Researcher: The target is the protein with UniProt accession Q9LMT1: MLEKESDLTAMEKPNNKHAADSFSSEDLVSPVKKAKKSEEVSGGGEAVAAVGNREAEEDKPSFVSEEKKEFLVEADVAEDKGARHTMEDVWVVLPDASLDFPGTLRCAHFAIYDGHGGRLAAEFAKKHLHLNVLSAGLPRELLDVKVAKKAILEGFRKTDELLLQKSVSGGWQDGATAVCVWILDQKVFVANIGDAKAVLARSSTTNELGNHTEAGNPLKAIVLTREHKAIYPQERSRIQKSGGVISSNGRLQGRLEVSRAFGDRHFKKFGVSATPDIHAFELTERENFMILGCDGLWEVFGPSDAVGFVQKLLKEGLHVSTVSRRLVKEAVKERRCKDNCTAIVIVFKRV

The starting nanobody, numbered sequentially along its chain, is: QVQLVESGGGLVQAGGSLRLSCAASGSTFSSYAMGWYRQAPGKQRELVAAIYSKGSTRYGDFVKGRFTISRGNAKNTVYLQMNSLSVEDTAVYYCAAEYTTEDSETGFYYTTDYWGQGTQVTVSS

Predicted starting complex, target first:
């Protein structure tokens, strides 16, 4: 208990912790480190395959199993205040997210917390959510999808519970939406509360009917998250049953547009929930990259538009750090996004 | 399935104005963007204007403040007000929209781009 509270206090100052200091010792998001990690993993298979019989060279192609398909995960973030005076978006980029929970499964974690009414709830979620998910039993040795989803669900519940307690004692009115990704080995888990969004870029296949795409080989944009707004039927029903009033502008009590968030303590009694939607999918050769963004990004980019923008830059050979910066720069400078804008680009490279 | 129907094209003298409209049918309210593209003979299709779900707008560089995109009250209709037209604006104008469909088996939302049949705008000198 006491050590967790001192950790909370330490977290409150790391705006300098804009991950630069956290990344400096590891710098695992750098493409060089990810590329070297991929090379280390991929470097052993061919030598083993050479152990065959006398005619092994002729027999290698017919008896050599498919290469183990591994992914190098490269990611980076960019952020901009837009036209606001403050920055209430908070982010996490952890290509190695094991922390003090070692195991044989790869564990990566990425998140955007879009703060409203201040950044205190977003900063609290950054400090506590992933730790709470790990402590709730996120698999570290054997992948079990149900166990992983349960740990994520409990992590959200616990994080909000602790945040609400802190909000009472500290007088906090803050809230935050979240879009979160965990990668365990080759399975991706996406969890969200609110209106931040995750979009996957997946290779198109030629339709079995032989149809062609207009742009040759465009990537298809797949929206992995559902927005939680007070006006949507399931959310509206929960809010109204709790005595909440949704005004003509679509806001709960005339104030809160989102129906799910961390914090927002005065709205929890009206049915605002921190319960996430959770989806999972397997990484295959088709999944090229993901874009996580706060609502500011998606205000000026449709999903297909953003995927096309990122795909073009990646095809030009640009590093993911440049790609994320250019995506946010386009949103803010060229497309005049007025809100805080934060994007994480997560690239899956086959080795 | 979403269908887009354009109207308002036609013949106009240089310096004149036209207002294009596009009505979407068969959709839910989950559109991410709607807009207008144009294609002149022998040229590539190019963006004229786009309007996003929260009301932000974007224009092609050639518009130079002459055109205005807006969304109708029903949000399934978009308009393009075109002023100060010149001969270079002669083209087929296409409405386009990006909509989403939930895949009930996966729970993911696939995006699909929809295009209208196009409406001819001809600007005479």
């Amino acid at each position: 208990m006491l050590e967790k509270e001192s950790d909370l206090t330490a977290m409150e100052k790391p705006n300098n912790k804009h991950a630069a200091d956290s990344f400096s010792s590891e710098d695992l998001v750098s493409p060089v480190k990810k590329a070297k990690k991929s090379e280390e993993v991929s470097g052993g298979g061919e030598a083993v395959a050479a152990v065959g019989n006398r005619e092994a060279e002729e027999d290698k192609p017919s008896f050599v199993s498919e290469e183990k398909k591994e992914f190098l995960v490269e990611a980076d973030v960019a952020e901009d205040k837009g036209a606001r005076h403050t920055m209430e978006d908070v982010w996490v980029v952890l290509p190695d997210a094991s922390l003090d929970f070692p195991g044989t499964l790869r564990c990566a974690h990425f998140a955007i917390y879009d703060g409203h009414g201040g950044r205190l709830a977003a900063e609290f979620a950054k400090k506590h959510l992933h730790l709470n998910v790990l402590s709730a039993g996120l698999p570290r040795e054997l992948l079990d999808v149900k166990v992983a989803k349960k740990a994520i669900l409990e992590g959200f519940r616990k994080t909000d519970e602790l945040l609400l307690q802190k909000s009472v004692s500290g007088g906090w009115q803050d809230g935050a939406t979240a879009v979160c990704v965990w990668i365990l080995d080759q399975k991706v888990f996406v969890a969200n509360i609110g209106d931040a969004k995750a979009v996957l870029a997946r290779s198109s296949t030629t339709n079995e009917l032989g149809n062609h795409t207009e742009a040759g080989n465009p990537l298809k944009a797949i929206v992995l998250t559902r927005e939680h707004k007070a006006i949507y039927p399931q959310e509206r029903s929960r809010i109204q049953k709790s005595g909440g009033v949704i005004s003509s502008n679509g806001r709960l009590q005339g104030r809160l547009e989102v129906s799910r968030a961390f914090g927002d303590r005065h709205f929890k009694k009206f049915g605002v929930s921190a319960t996430p939607d959770i989806h999972a999918f397997e990484l295959t050769e088709r999944e090229n990259f993901m874009i996580l963004g706060c609502d500011g990004l998606w205000e000026v980019f449709g999903p297909s538009d953003a995927v096309g923008f990122v795909q073009k830059l990646l095809k030009e050979g640009l590093h993911v750090s440049t790609v994320s910066r250019r995506l946010v720069k386009e949103a803010v400078k060229e497309r005049r996004c007025k809100d805080n804008c934060t994007a994480i680009v997560i690239v899956f490279k086959r080795v | 399935q979403v269908q887009l129907v354009e109207s308002g094209g036609g013949l106009v003298q240089a310096g004149g104005s036209l207002r294009l409209s596009c009505a979407a049918s068969g959709s839910t309210f989950s559109s991410y963007a709607m807009g207008w593209y144009r294609q002149a003979p022998g040229k590539q299709r190019e963006l004229v204007a786009a309007i996003y779900s929260k009301g932000s707008t974007r224009y092609g560089d050639f518009v130079k403040g002459r055109f205005t995109i807006s969304r109708g009250n029903a949000k399934n209709t978009v308009y393009l007000q075109m002023n100060s037209l010149s001969v270079e604006d002669t083209a087929v104008y296409y409405c386009a929209a990006e909509y989403t469909t939930e895949d009930s088996e996966t729970g993911f939302y696939y995006t699909t781009d929809y295009w209208g049949q196009g409406t001819q705008v001809t600007v005479s000198s």

Modeller: None of these binders has been made or assayed; structures and outcomes alike are predictions.

Researcher: What does K54Y/R58Q/F108N/Y110W/T111W do?

Modeller: These mutations lie in the binder's CDR2 and CDR3 loops, whose original contacts are unknown because the starting design has no reliable placement. The variant underperforms in silico. Its own placement is also uncertain, so contacts cannot explain why.

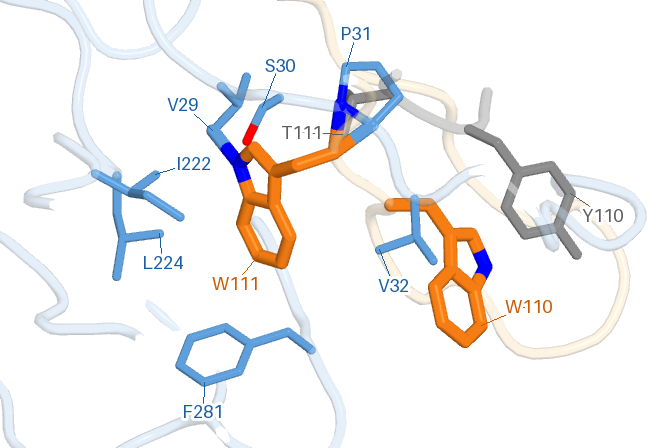
T111W and Y110W near target Ile222, Leu224 and Phe281, with the old binder laid onto the new pose, old side chains gray, new ones orange and target residues blue. Dashes in these pictures mark polar contacts in a single prediction; the description keeps to bonds found in a majority of the models.

Researcher: And Y32R/K54Q/G107S/F108Y, again from the start?

Modeller: This alters all three binding loops, with no known contacts beforehand. The variant is less likely to bind, by the model. There is still no dependable pose to interpret, and the start remains the current lead.

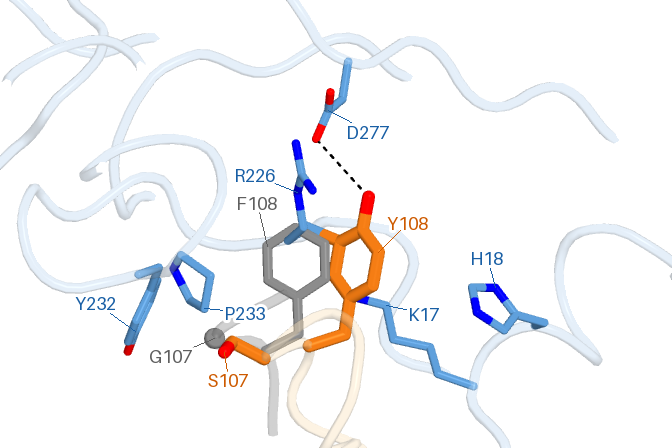
F108Y and G107S near target Arg226, Tyr232 and Asp277, with the old binder laid onto the new pose.

Researcher: What about Y99V/T100E/Y109W/T112E/D113Y?

Modeller: All sit in CDR3, where the old residues have no assignable partners. The variant is predicted to bind far more tightly and becomes the current lead.

Binder Glu100 forms a salt bridge with target Arg226. Binder Trp109 rests against target Val223 and Arg226, and its backbone hydrogen-bonds to that of Val223. Binder Glu112 and Tyr113 only graze the target around Ser304, while Val99 has no consistent partner. An acid and a broad aromatic ring both suit arginine, so Glu100 and Trp109 may anchor the loop, although no mutation is isolated.

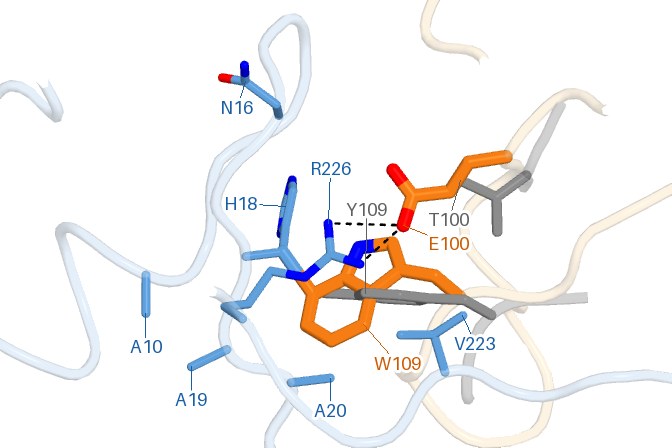
Y109W and T100E near target Val223 and Arg226, with the old binder laid onto the new pose.

Researcher: How does S27F/T101V/W109Y compare with that?

Modeller: Binder Ser27 in CDR1 and Thr101 in CDR3 make no lasting contact, while Trp109 lies against target Val223 and Arg226. The modelled interface deteriorates sharply. In a different pose, binder Tyr109 keeps those contacts and adds a hydrogen bond to Arg226, while Phe27 and Val101 find no partner. The contacts do not explain the loss.

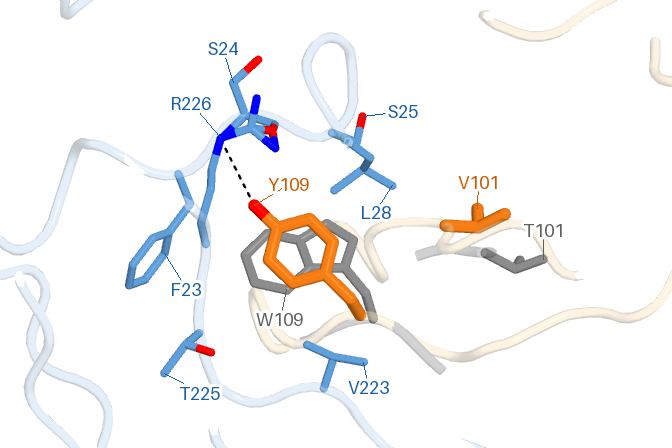
W109Y and T101V with target Val223, Thr225 and Arg226.

Researcher: And T101V/S104D/W109Y?

Modeller: Of these CDR3 residues, only Trp109 steadily engages the target, at Val223 and Arg226. This variant is probably inferior by the score. The pose shifts, and binder Tyr109 retains the backbone bond but leans on target Asn15 instead, while binder Val101 and Asp104 stay unengaged. Lost packing against Val223 and Arg226 could contribute.

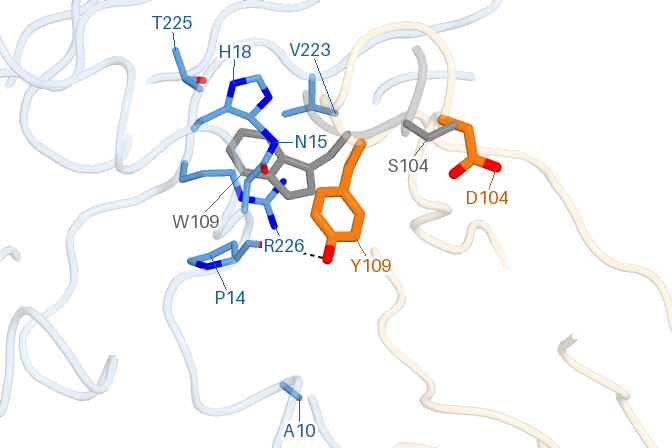
W109Y and S104D with target Asn15, Val223 and Arg226.

Researcher: What happens with T28I/T106M/W109Y?

Modeller: Besides Trp109, this replaces binder Thr28, which has no steady partner in CDR1, and Thr106 in CDR3, which brushes target Arg202 and Ile222. Predicted binding is about unchanged, and the current lead stays. In a different pose, binder Met106 settles against target Arg202 and Phe281, while Tyr109 keeps only its backbone bond. Packing gained at one position may offset packing lost at the other.

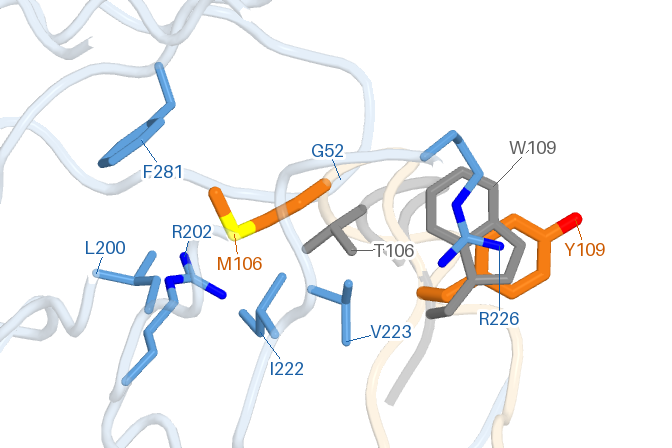
W109Y and T106M with target Arg202, Val223, Arg226 and Phe281.

Researcher: And with isoleucine there, T28I/T106I/W109Y?

Modeller: The same binder residues change: unengaged Thr28, lightly touching Thr106 and closely packed Trp109. This variant is predicted to bind more weakly. As the pose shifts, binder Ile106 meets target Ile222, binder Glu98 reaches target Pro303, and Tyr109 keeps its backbone bond and contact with target Arg226. Only position 106 differs from the previous variant, so flexible methionine may fit there better than branched isoleucine.

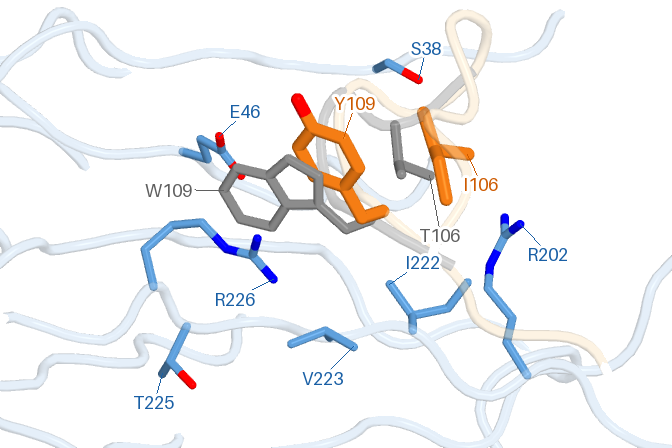
W109Y and T106I with target Arg202, Ile222, Val223 and Arg226.

Researcher: What about T28I/S53R/S104E/W109Y?

Modeller: Binder Ser53 in CDR2, like Thr28 and Ser104, lacks a regular partner, whereas Trp109 holds target Val223 and Arg226. The variant slightly outperforms in silico, so all four mutations enter the current lead.

Binder Arg53 forms a salt bridge with target Glu227 and lies against Met11, though close to the target's positive Lys197. Tyr109 keeps its backbone bond and rests on target Arg226, while Ile28 and Glu104 remain unengaged. The shifted pose also pairs binder Lys54 with target Asp195, and binder Tyr110 with target Ile222. The new salt bridges may account for the small gain.

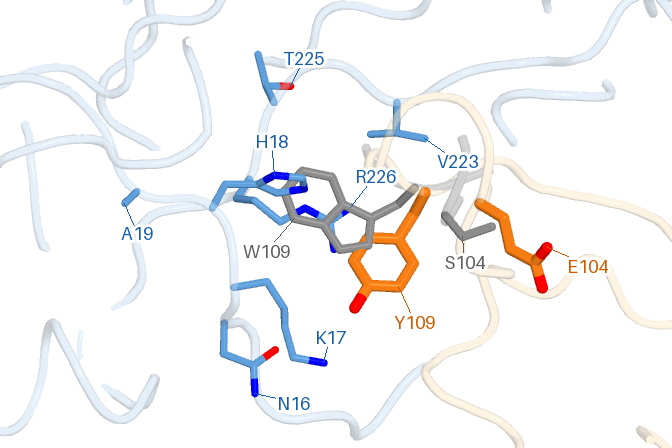
W109Y and S104E with target His18, Val223 and Arg226.

Researcher: From there, what does R53S/T106Q do?

Modeller: Binder Arg53 contacts target Glu227 and Met11, and Thr106 skims target Arg202 and Ile222. The modelled interface deteriorates. The nanobody sits differently, with Ser53 unpartnered and Gln106 just reaching target Met1 and Leu2. Either the lost salt bridge or the change at 106 could be responsible.

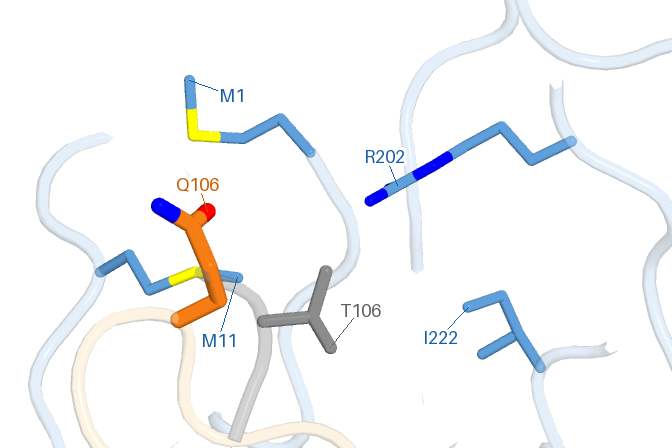
T106Q with target Met1, Met11, Arg202 and Ile222.

Researcher: And R53S/T106R?

Modeller: Again this replaces the binder arginine paired with target Glu227 and the threonine beside target Arg202. The variant is far less likely to bind, by the model. The pose changes, Ser53 has no stable contact, and binder Arg106 sits near target Arg202. Since only position 106 differs from the glutamine variant, repulsion between these positive charges plausibly explains the larger drop.

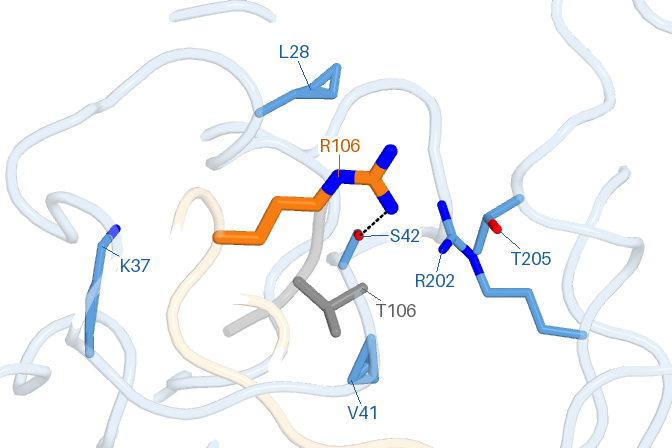
T106R near target Lys37, Arg202 and Thr205, with the old binder laid onto the new pose.

Researcher: What about R53S/G107N?

Modeller: Binder Arg53 has its salt bridge to target Glu227, while Gly107 in CDR3 touches nothing consistently. The variant is roughly level by the score and is not carried forward. In a shifted pose, Ser53 is unengaged and binder Asn107 grazes target His18. Arg53 therefore seems dispensable here, which points toward position 106 in the two preceding losses.

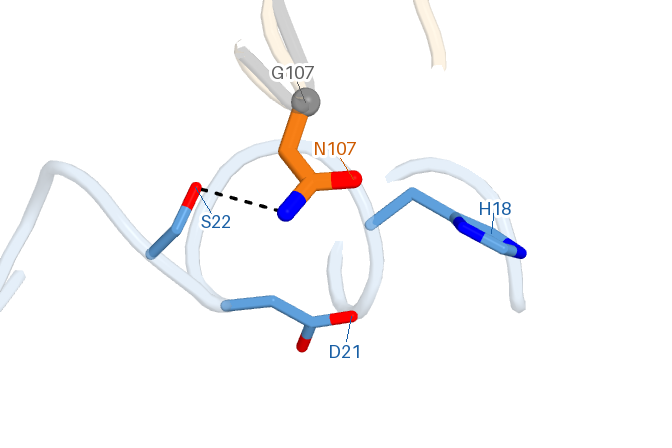
G107N with target His18, Asp21 and Ser22.

Researcher: How does R53S/T106Y/Y109H fare?

Modeller: Alongside Arg53 and Thr106, this replaces binder Tyr109, which bonds to the backbone of target Val223 and rests on Arg226. The variant is predicted to bind far more weakly.

Binder His109 only brushes target Ile222 and Val223, Ser53 grazes target Glu5, and Tyr106 has no steady partner. The shifted pose breaks the salt bridges from binder Glu100 and Asp103 to target Arg226 and Lys220, plus binder Thr111's bond to the backbone of target Ser304. New contacts by binder Tyr32, Tyr110 and Thr111 do not compensate. Histidine may be too small and polar to hold the loop, although Tyr106 could also contribute.

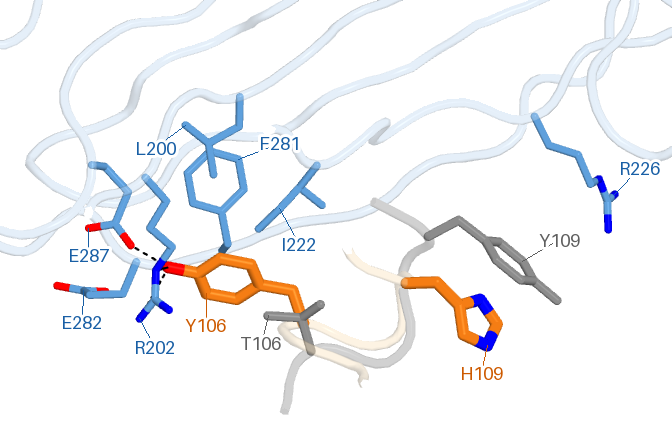
Y109H and T106Y with target Arg202, Ile222, Arg226 and Phe281.

Researcher: And F29E/Y109W?

Modeller: Binder Phe29 in CDR1 lies against target Lys13, and Tyr109 engages target Val223 and Arg226. The modelled interface improves, making this the current lead. In a different pose, Glu29 has no lasting contact and Trp109 has the same partners as the tyrosine. Its larger ring may cover Arg226 better, but the contacts do not reveal which mutation helps.

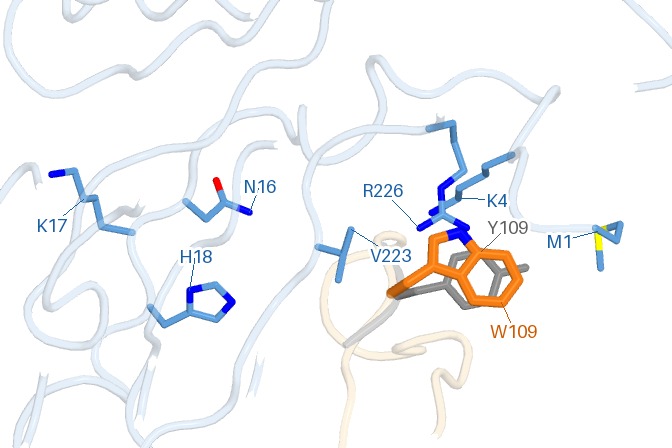
Y109W with target His18, Val223 and Arg226.

Researcher: What does Y32L/F108Y do?

Modeller: Binder Tyr32 in CDR1 covers target Gly302 and Pro303, while binder Phe108 nestles against target Ile222, Leu224 and His279. The variant underperforms by a wide margin in silico.

Leu32 keeps only target Pro303. Tyr108 trades target His279 for Val29 and hydrogen-bonds to the backbone of Ala280. The pose shifts, and binder Tyr52 loses its contacts with target Glu299 and Arg335, although binder Ser56, Arg58 and Glu100 gain others. Losing one flat ring, or adding a hydroxyl beside a nonpolar patch, may unsettle the wider fit.

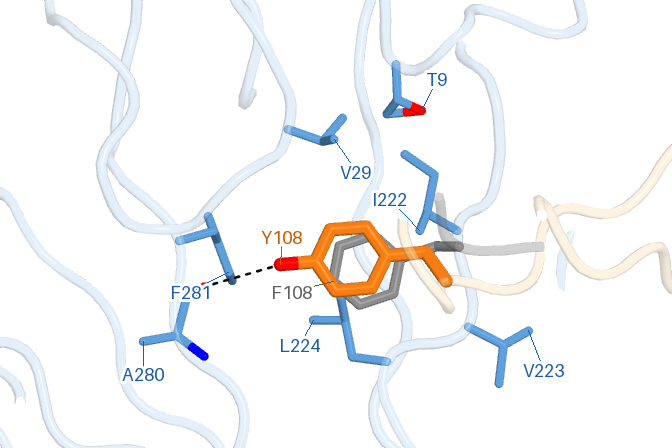
F108Y with target Val29, Ile222, Leu224 and Ala280.

Researcher: Which design is best overall?

Modeller: The current lead, carrying T28I/F29E/S53R/Y99V/T100E/S104E/Y109W/T112E/D113Y, has a confidently modelled interface and is predicted to bind far more tightly than the start. Its sequence is: QVQLVESGGGLVQAGGSLRLSCAASGSIESSYAMGWYRQAPGKQRELVAAIYRKGSTRYGDFVKGRFTISRGNAKNTVYLQMNSLSVEDTAVYYCAAEVETEDEETGFWYTEYYWGQGTQVTVSS

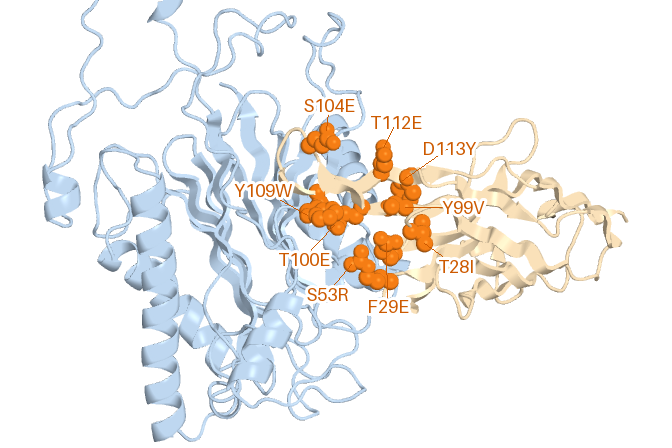
The whole final complex, with the target pale blue, the binder pale orange and side chains that differ from the start as orange spheres.

Researcher: What does this target want from a binder?

Modeller: The predictions favor a CDR3 that pairs with a target strand, through backbone bonds from binder Trp109 and Thr111 to target Val223 and Ala221. Aromatic rings supply the packing: binder Phe108 on target Ile222, Leu224 and His279, Trp109 on target Arg226, and Tyr110 on target Lys220 and Ile222. Acids meet the surrounding positive charges, with binder Glu100 at target Arg226, Asp103 at target Lys220, and Glu105 at target Arg202 and Arg286.

Nearby, binder Glu98 and Thr111 hydrogen-bond to target Ser304, and binder Tyr32 and Tyr52 cover the target from Glu299 to Pro303. Basic binder residues Lys54 and Arg58 pair with target Asp295 and Glu330, though each also lies near a positive charge.

The predictions disfavor arginine at binder position 106, and variants with histidine at 109 or a replacement for Phe108 also fare poorly. Because mutations come in groups, these individual preferences remain inferences.